# Substitutions in a minibinder against a Salmonella SPASM domain protein

The target is a SPASM domain-containing protein from Salmonella enterica.

Target sequence: SDLFLNAIFDIWIREDIGDIGIQLFEQTLAAWCGLPPQVCVFAPVCGSAFAMEMNGDVYNCDHFVYPQYKLGNINDTPLRQMNNSAQNQQFGLDKSRTMAQECHTCPWQFACYGGCPKHRFLPSACGPMKQNYLCAGYQCFFSHTAPMMKAMKTLYVNNLSPAEIRSV

Starting binder sequence: MIVRITVTVKNADGERIKKELTLSFKKPAYVETDNGNNIPAYLALDEVVVDIRYYDDDDMPRSRIEHMTVEELKEFLENL

This is the structural model for those sequences.
């Protein structure tokens, strides 16, 4: 639940940062620090995390293993060619193109970018593009963690480890 | 393809009078045309995703996503 993530973050900041990495927490901090996202869920563009089935068929993403998202087969086509294909580039662009209208004014867009398109199935009151069903949980998490993230960003820009937050 | 533009709305002394741009993006992907030529993907799709990042007056990070043609991006950069 939303409260579960906030509780885990509070423990992590006090006891585990610097020793144990938690992807959501580290990616959120990276966004506060102006660093590019390193996971597709929180990136504005997708298309860099392919999925391959046992028969060699390669798809744009493991969340989209359907015929229209097939790029080719590894036995016939090099991965570099599939990565560079217009189909794969269009798949990546569609992530930002299909963000819900609410995301364009959201204070957390810089860290969220609307989340994974696979989860965007809640209707929007503002237009045809659908919201992420996890949106309320993401907003709860981002607002809860913001004060500590801002403090850790300040450490980062002063050339200190964000893990030094444990000493404050 | 993604182009990130960081706009700093404060100068080195904290006054809000200066824009600084930092363009960061992955190297362009290339696509093969039916003729076997390799061209950058943004030329084939005539679309660039531009992530304009800045920090607001409360030092809060912000992001604005724009979809532009290459020509629109050139004009945007010329008018900064």
């Amino acid at each position: 639940s939303d409260l579960f993530l906030n509780a885990i973050f509070d423990i992590w900041i006090r006891e585990d940062i610097g020793d144990i990495g938690i992807q959501l927490f580290e990616q959120t901090l990276a966004a506060w620090c102006g660093l590019p996202p390193q996971v597709c869920v929180f990136a504005p563009v997708c298309g860099s995390a392919f999925a391959m089935e046992m028969n060699g068929d390669v798809y744009n993403c493991d969340h989209f293993v359907y015929p229209q998202y097939k790029l080719g087969n590894i036995n016939d086509t090099p991965l570099r060619q599939m990565n560079n294909s217009a189909q794969n580039q269009q798949f990546g662009l569609d992530k930002s193109r299909t963000m819900a209208q609410e995301c364009h004014t959201c204070p957390w867009q810089f860290a969220c970018y609307g989340g994974c398109p696979k989860h965007r199935f809640l209707p929007s009151a503002c237009g045809p593009m659908k919201q992420n069903y996890l949106c309320a949980g993401y907003q709860c998490f981002f607002s809860h963690t913001a004060p500590m993230m801002k403090a850790m960003k300040t450490l980062y820009v002063n050339n200190l480890s964000p893990a030094e937050i444990r000493s404050v | 393809m993604i182009v990130r533009i960081t706009v700093t709305v404060k100068n080195a002394d904290g006054e809000r009078i200066k824009k600084e741009l930092t363009l960061s993006f992955k190297k362009p992907a290339y696509v093969e045309t039916d003729n076997g030529n390799n061209i950058p993907a943004y030329l084939a799709l005539d679309e660039v995703v531009v992530d304009i990042r800045y920090y607001d007056d409360d030092d809060m990070p912000r992001s604005r996503i724009e979809h532009m043609t290459v020509e629109e991006l050139k004009e945007f950069l010329e008018n900064l």

All structures and binding effects described here are computed, not measured.

## The binder's strands and the target around Phe110

The first variant carries Asp51→Trp in strand 5 of the binder, where the aspartate hydrogen-bonds to and rests against target Tyr113. Should this substitution be made, recognition of the target is predicted to deteriorate, so the starting design remains the incumbent. The variant has no reliable bound pose. A bulky indole probably cannot replace a small hydrogen-bond acceptor beside the tyrosine.

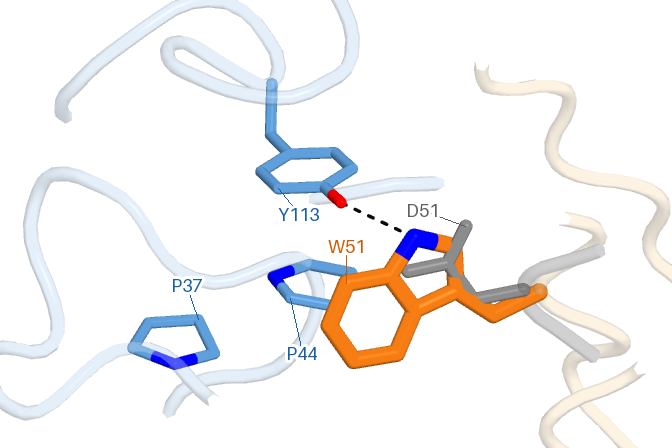
Asp51→Trp beside target Pro37, Pro44 and Tyr113, with the old side chain gray, the new one orange and target residues blue. Only one of the repeated predictions is pictured each time, with dashes for its possible hydrogen bonds; the text counts only contacts that most of the models share.

Pro61→Ile replaces a strand 6 proline that lies against target Trp32 and Phe110. In the model, this variant looks like a worse binder than the incumbent, and its placement is uncertain. Since isoleucine is also nonpolar, the proline's compact ring or its restraint on the backbone may be what matters.

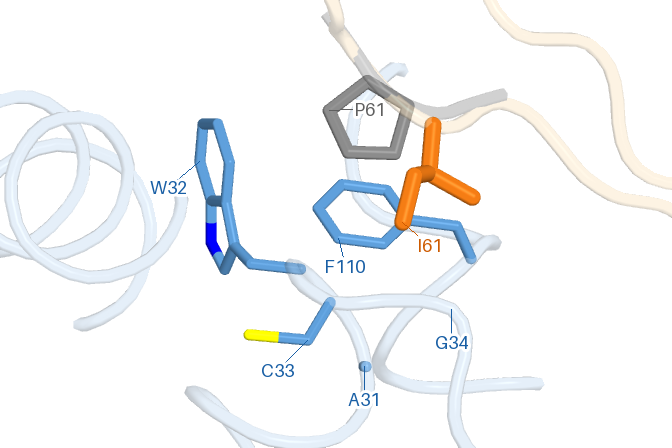
Pro61→Ile, superposed on the incumbent's pose, near target Trp32 and Phe110.

Arg4→Leu alters a strand 1 residue that only grazes the target's Gly34–Pro37 loop and Tyr113. The variant is expected to bind less tightly than the incumbent, and no dependable pose emerges. Such faint contacts do not explain the loss, though the arginine might support neighboring binder side chains.

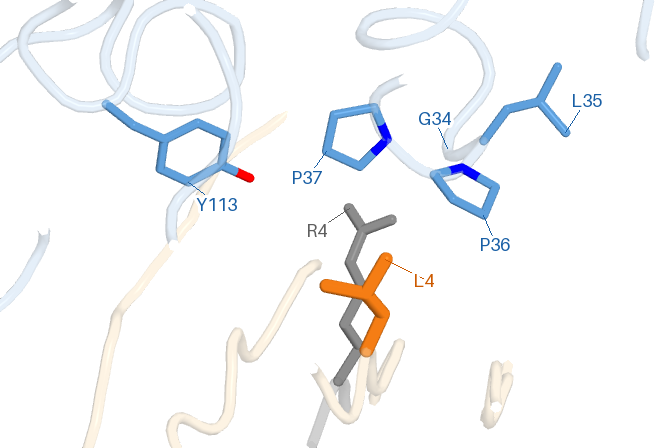
Arg4→Leu beside target Gly34, Leu35, Pro36, Pro37 and Tyr113.

Pro61→Glu puts an acid in place of the proline that meets target Trp32 and Phe110. With this substitution, predicted recognition deteriorates, and the binder is not placed with confidence. Charge is a poor match for aromatic faces, but isoleucine also loses here, so removal of the proline is the likelier shared cause.

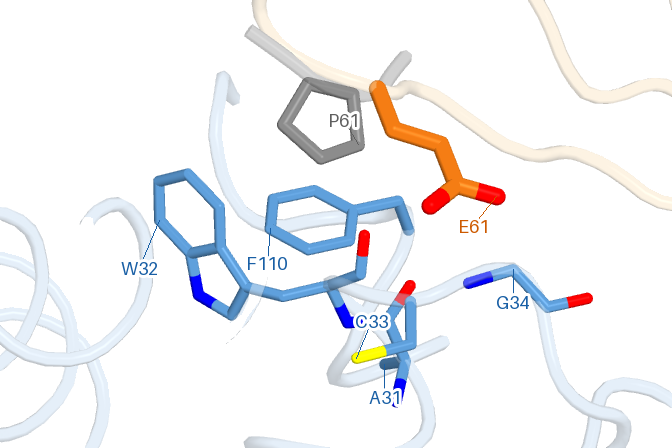
Pro61→Glu, superposed on the incumbent's pose, near target Trp32 and Phe110.

The next variant combines Leu45→Phe, Arg62→Phe and Ser63→Thr. The binder's loop residue Leu45 contacts target Gln89. In strand 6, Arg62 brushes target Pro107 and Phe110, while Ser63 rests on Phe110 and hydrogen-bonds through its backbone to target Gln109. The combination looks like a worse binder in the prediction and lacks a trustworthy pose. Added bulk or branching may crowd the interface, but no single substitution can be blamed.

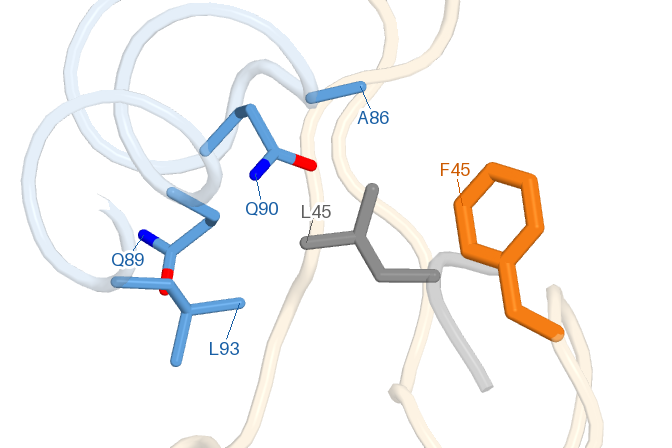
Leu45→Phe, superposed on the incumbent's pose, near target Ala86, Gln89, Gln90 and Leu93.

Arg53→Ser shortens a strand 5 side chain that hydrogen-bonds to target Tyr113 and to the backbone of target Ala31 and Phe110. The variant is predicted to bind less tightly than the incumbent, with no well-defined pose. Serine is presumably too short to bridge these sites as the arginine's long arm and guanidinium group do.

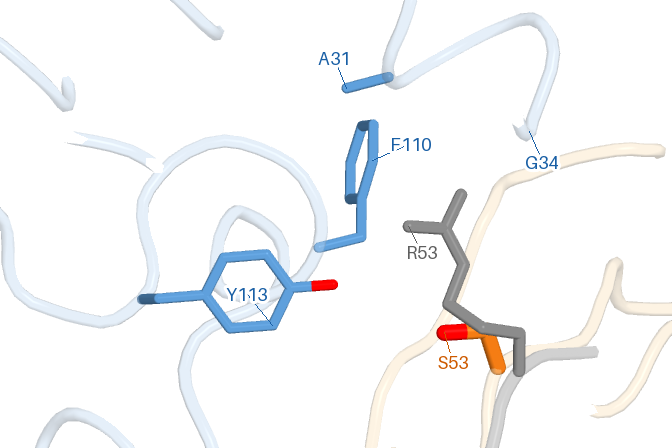
Arg53→Ser among target Ala31, Gly34, Phe110 and Tyr113.

## The rim of the interface

Tyr30→Met changes a strand 3 residue in marginal contact with target Asn84. Should it be made, recognition is expected to continue essentially unaltered, and the incumbent stays. Met30 hydrogen-bonds to Asn84 through its backbone, and binder Ala29 also meets that residue. A backbone bond needs no particular side chain, and these peripheral contacts apparently add little.

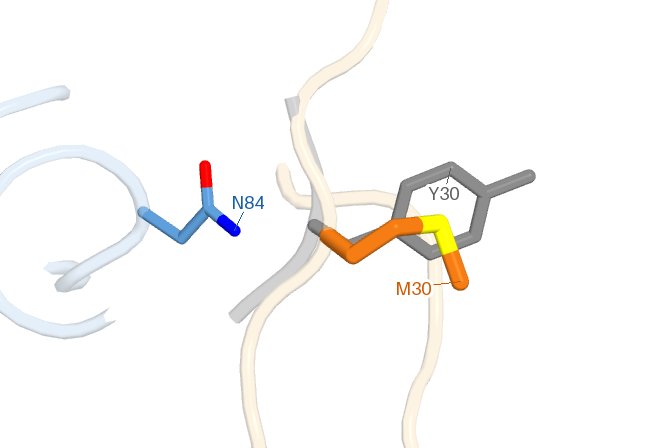
Tyr30→Met next to target Asn84.

Pro40→His replaces a strand 4 proline that has no persistent contact with the target. In the model, this variant looks like a far better binder, and it becomes the incumbent. His40 itself only skims target Gly34 and Pro36. Elsewhere, binder Phe25 settles against target Gly47, Asn88 and Gln89, while binder Val49 leaves target Leu93. The gain therefore seems largely indirect: removing a proline from the strand may let the binder adjust its shape or seating and bring the Phe25 loop into play.

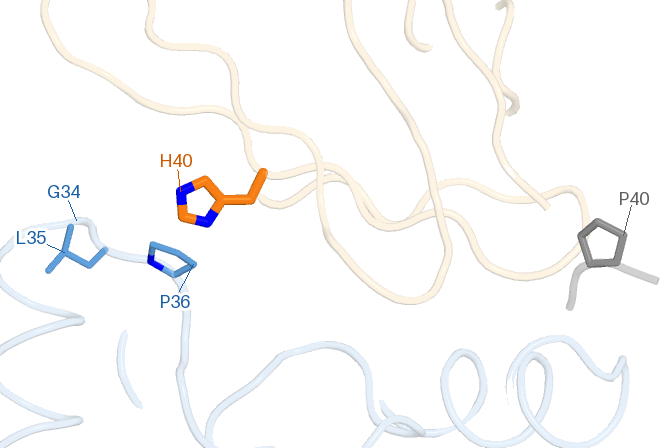
Pro40→His, with the earlier binder superposed on the variant's pose, near target Gly34, Leu35 and Pro36.

Arg62→His exchanges the strand 6 arginine that lightly touches target Pro107 and Phe110. The variant is expected to bind about as well as the incumbent and is not retained. His62 keeps a faint contact with Phe110, and binder Tyr55 gains a hydrogen bond to the backbone of target Gly34. Position 62 probably engages too little for this exchange to matter.

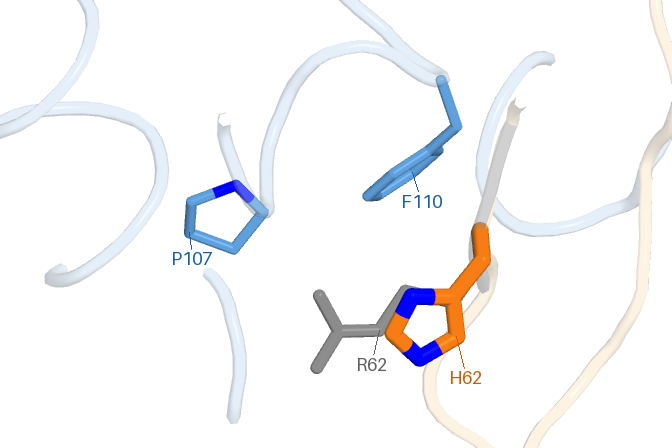
Arg62→His beside target Pro107 and Phe110.

Phe25→His alters the loop residue now lying across target Gly47, Asn88, Gln89 and Gly92. Predicted recognition continues much as before, so phenylalanine stays. His25 remains against Gln89 and hydrogen-bonds to Asn88, but no longer covers the glycines. The polar bond may compensate for the smaller ring's reduced packing.

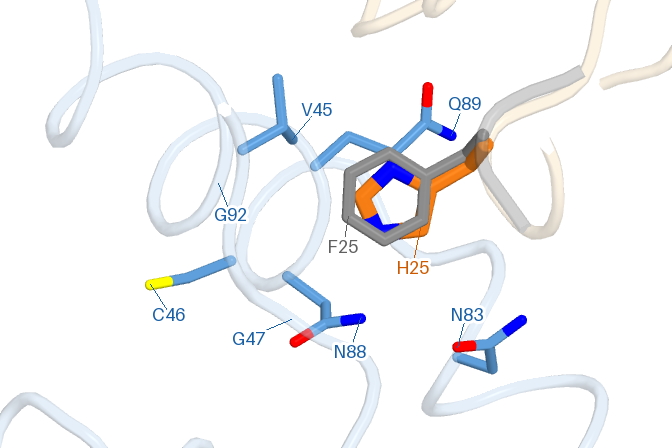
Phe25→His near target Gly47, Asn88, Gln89 and Gly92.

Lys26→Gln, Arg62→His and Asn79→Ser are made together. The loop lysine grazes target Asn83, the arginine grazes target Pro107 and Phe110, and Asn79, in the binder's helix, makes no lasting target contact. The variant looks like a better binder in the model, and all three substitutions pass into the new incumbent.

Gln26 lightly touches target Arg80, Asn83 and Asn84, His62 skims Phe110, and Ser79 stays clear of the target. Binder Pro28 and His40 now press on target Pro36, and His40 hydrogen-bonds to the backbone of target Gly34, although binder Asp59 loses its salt bridge to target Lys153. Closer seating on the Gly34–Pro36 loop may account for the gain. Arg62→His was neutral alone, but credit cannot be assigned within the combination.

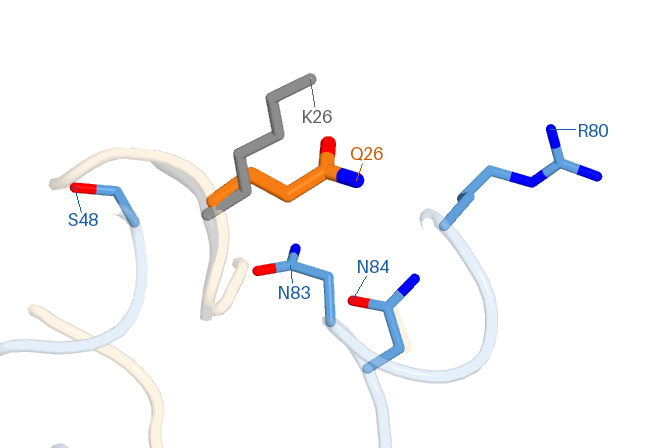
Lys26→Gln near target Arg80, Asn83 and Asn84.

## The target surface around Gln89 and Leu93

Another variant joins Phe25→His, Val49→Leu and His67→Tyr. Phe25 covers target Gly47, Asn88, Gln89 and Gly92, and Val49 in strand 5 meets target Val45 and Ser96. His67 in strand 6 hydrogen-bonds to Ser96 and lies against it and target Arg97. The variant is predicted to bind about as well as the incumbent, which is kept.

His25 contacts target Asn83 and Gln89 and hydrogen-bonds to the Asn83 backbone. Leu49 reaches target Pro44 and Leu93, and Tyr67 rests on Leu93 and Arg97. Binder Met1 gains a backbone hydrogen bond to target Asn84, while binder Tyr55 loses its bond to target Gly34 and binder Ser63 its packing against target Gln109. Gains and losses appear to cancel.

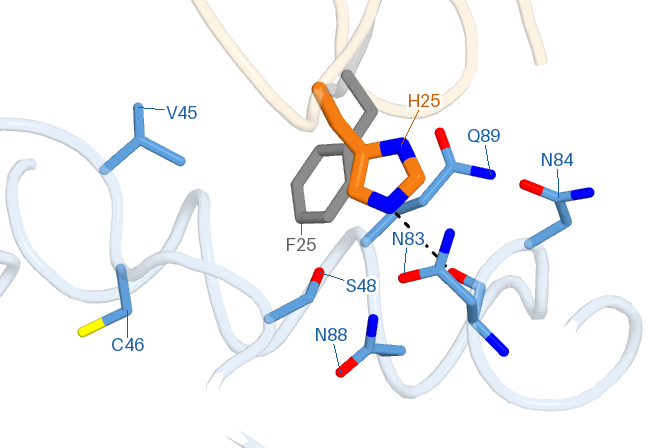
Phe25→His near target Asn83, Asn84, Asn88 and Gln89.

Ala44→Ile enlarges a strand 4 residue of the binder that sits against target Leu93. Should it be made, recognition is predicted to deteriorate. Ile44 touches target Val45 and Gln89 as well as Leu93, but binder Phe25 loses contact with target Gly92. The branched side chain may wedge into an already well-filled space, so that extra contacts come with a poorer fit.

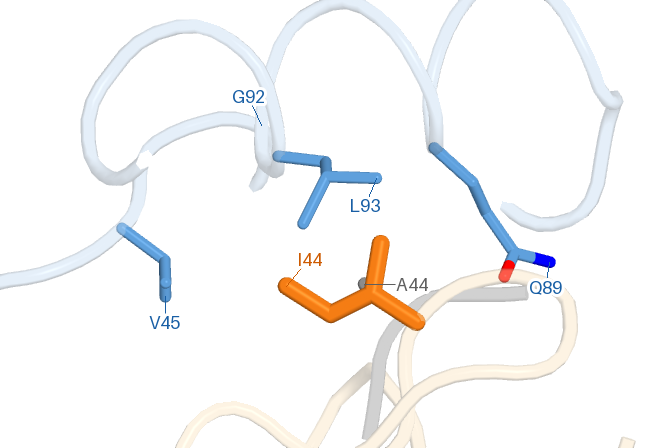
Ala44→Ile among target Val45, Gln89, Gly92 and Leu93.

Phe25→Glu removes the ring that spans target Gly47, Asn88, Gln89 and Gly92. The modelled variant looks like a worse binder than the incumbent. Glu25 keeps only Gln89, and binder Pro28 and His40 lose their packing on target Pro36, along with the His40 bond to target Gly34. Since histidine is tolerated, this patch seems to accept some polarity but to prefer a flat ring over a flexible, charged chain.

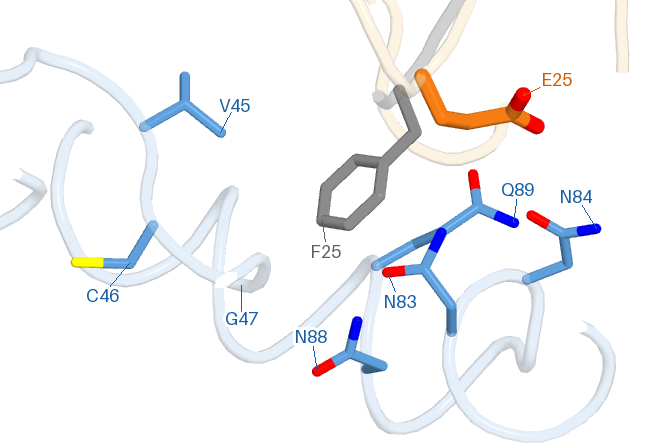
Phe25→Glu near target Gly47, Asn88 and Gln89.

His67→Tyr is next tested alone, replacing the histidine that bonds to target Ser96 and rests on Ser96 and Arg97. The variant is expected to bind as well as the incumbent and is not adopted. Tyr67 preserves these contacts, adds a bond to the Ser96 backbone and reaches target Leu93, while binder Phe25 gains target Asn83. However, binder Glu47, Val49 and Ile65 lose packing on target Leu93, Ser96 and Tyr113, respectively. The larger ring seems to gain at its neighbors' expense.

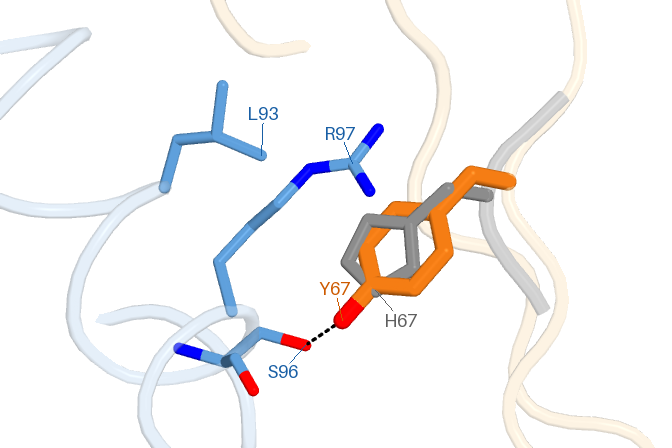
His67→Tyr beside target Leu93, Ser96 and Arg97.

Val49→Leu, also alone, lengthens the side chain touching target Val45 and Ser96. With it, computed recognition continues about unaltered, and valine stays. Leu49 contacts target Pro44, Val45 and Leu93, and binder Phe25 and Gln26 pick up target Val45 and Asn83, respectively. Meanwhile binder His67 lets go of Ser96, and binder Ser63 no longer packs against target Gln109. This largely nonpolar patch apparently accepts either aliphatic residue.

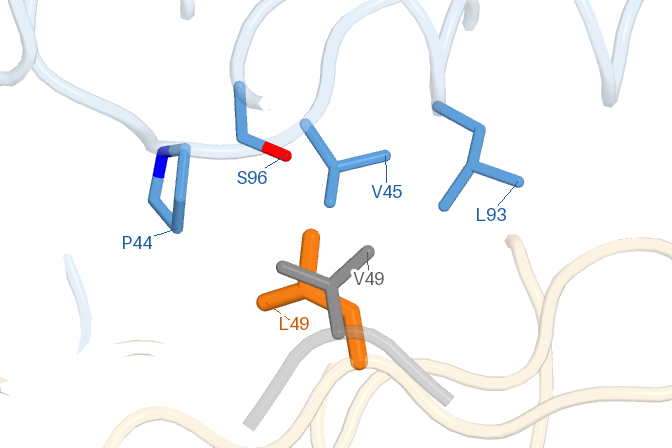
Val49→Leu among target Pro44, Val45, Leu93 and Ser96.

Leu45→Phe, Asp51→Lys and Pro61→Phe are introduced together. Binder Leu45 lies against target Ala86, Gln89 and Gln90, with a backbone hydrogen bond to Gln89. Asp51 bonds to target Tyr113, and Pro61 meets target Trp32 and Phe110. In the prediction, the variant looks like a far worse binder, and no credible pose is found. The effects cannot be separated, but the result agrees with the earlier losses on replacing Asp51 or Pro61. Leu45→Phe is never tested alone.

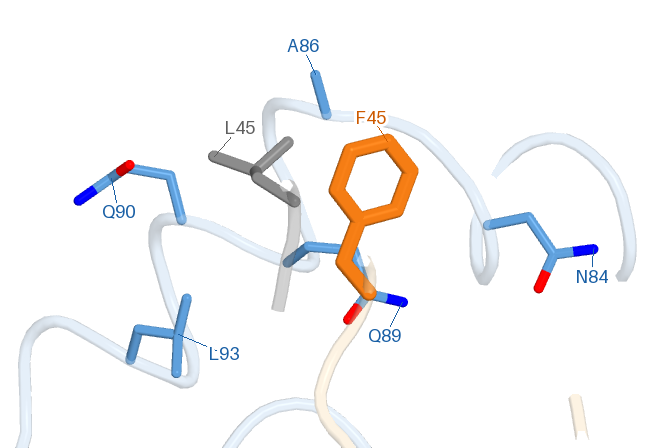
Leu45→Phe near target Ala86, Gln89, Gln90 and Leu93.

## The whole interface

The best design overall carries Lys26→Gln, Pro40→His, Arg62→His and Asn79→Ser. It has a confidently modelled interface and is predicted to bind far better than the starting design.

Final binder sequence: MIVRITVTVKNADGERIKKELTLSFQKPAYVETDNGNNIHAYLALDEVVVDIRYYDDDDMPHSRIEHMTVEELKEFLESL

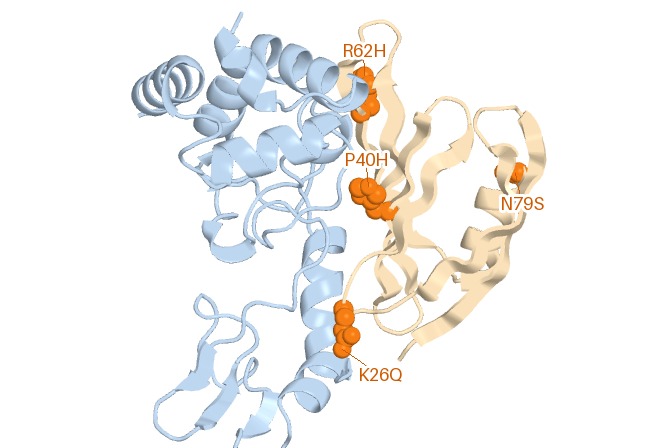
The final complex, with the target pale blue, the binder pale orange and side chains that differ from the start as orange spheres.

Around target Trp32, Phe110 and Tyr113, the predictions favor keeping three binder residues: Asp51 as a small hydrogen-bond acceptor, Arg53 as a long donor reaching the target backbone, and Pro61 as a compact ring against the aromatics. Binder Tyr55, Met60 and Ile65 also line this region but are not varied.

The predictions further favor histidine over proline at binder position 40, beside the target's Gly34–Pro36 loop, and a ring, phenylalanine or histidine, at position 25 against target Asn88 and Gln89. Near target Leu93 and Ser96, they prefer a small residue at binder position 44 and accept valine or leucine at 49 and histidine or tyrosine at 67.

They disfavor an acid at binder position 25, branched bulk at 44, leucine in place of Arg4, and every tested replacement of Asp51, Arg53 and Pro61. A larger side chain that touches more of this target is not necessarily favored, because in these models its neighbors often give up contacts in return.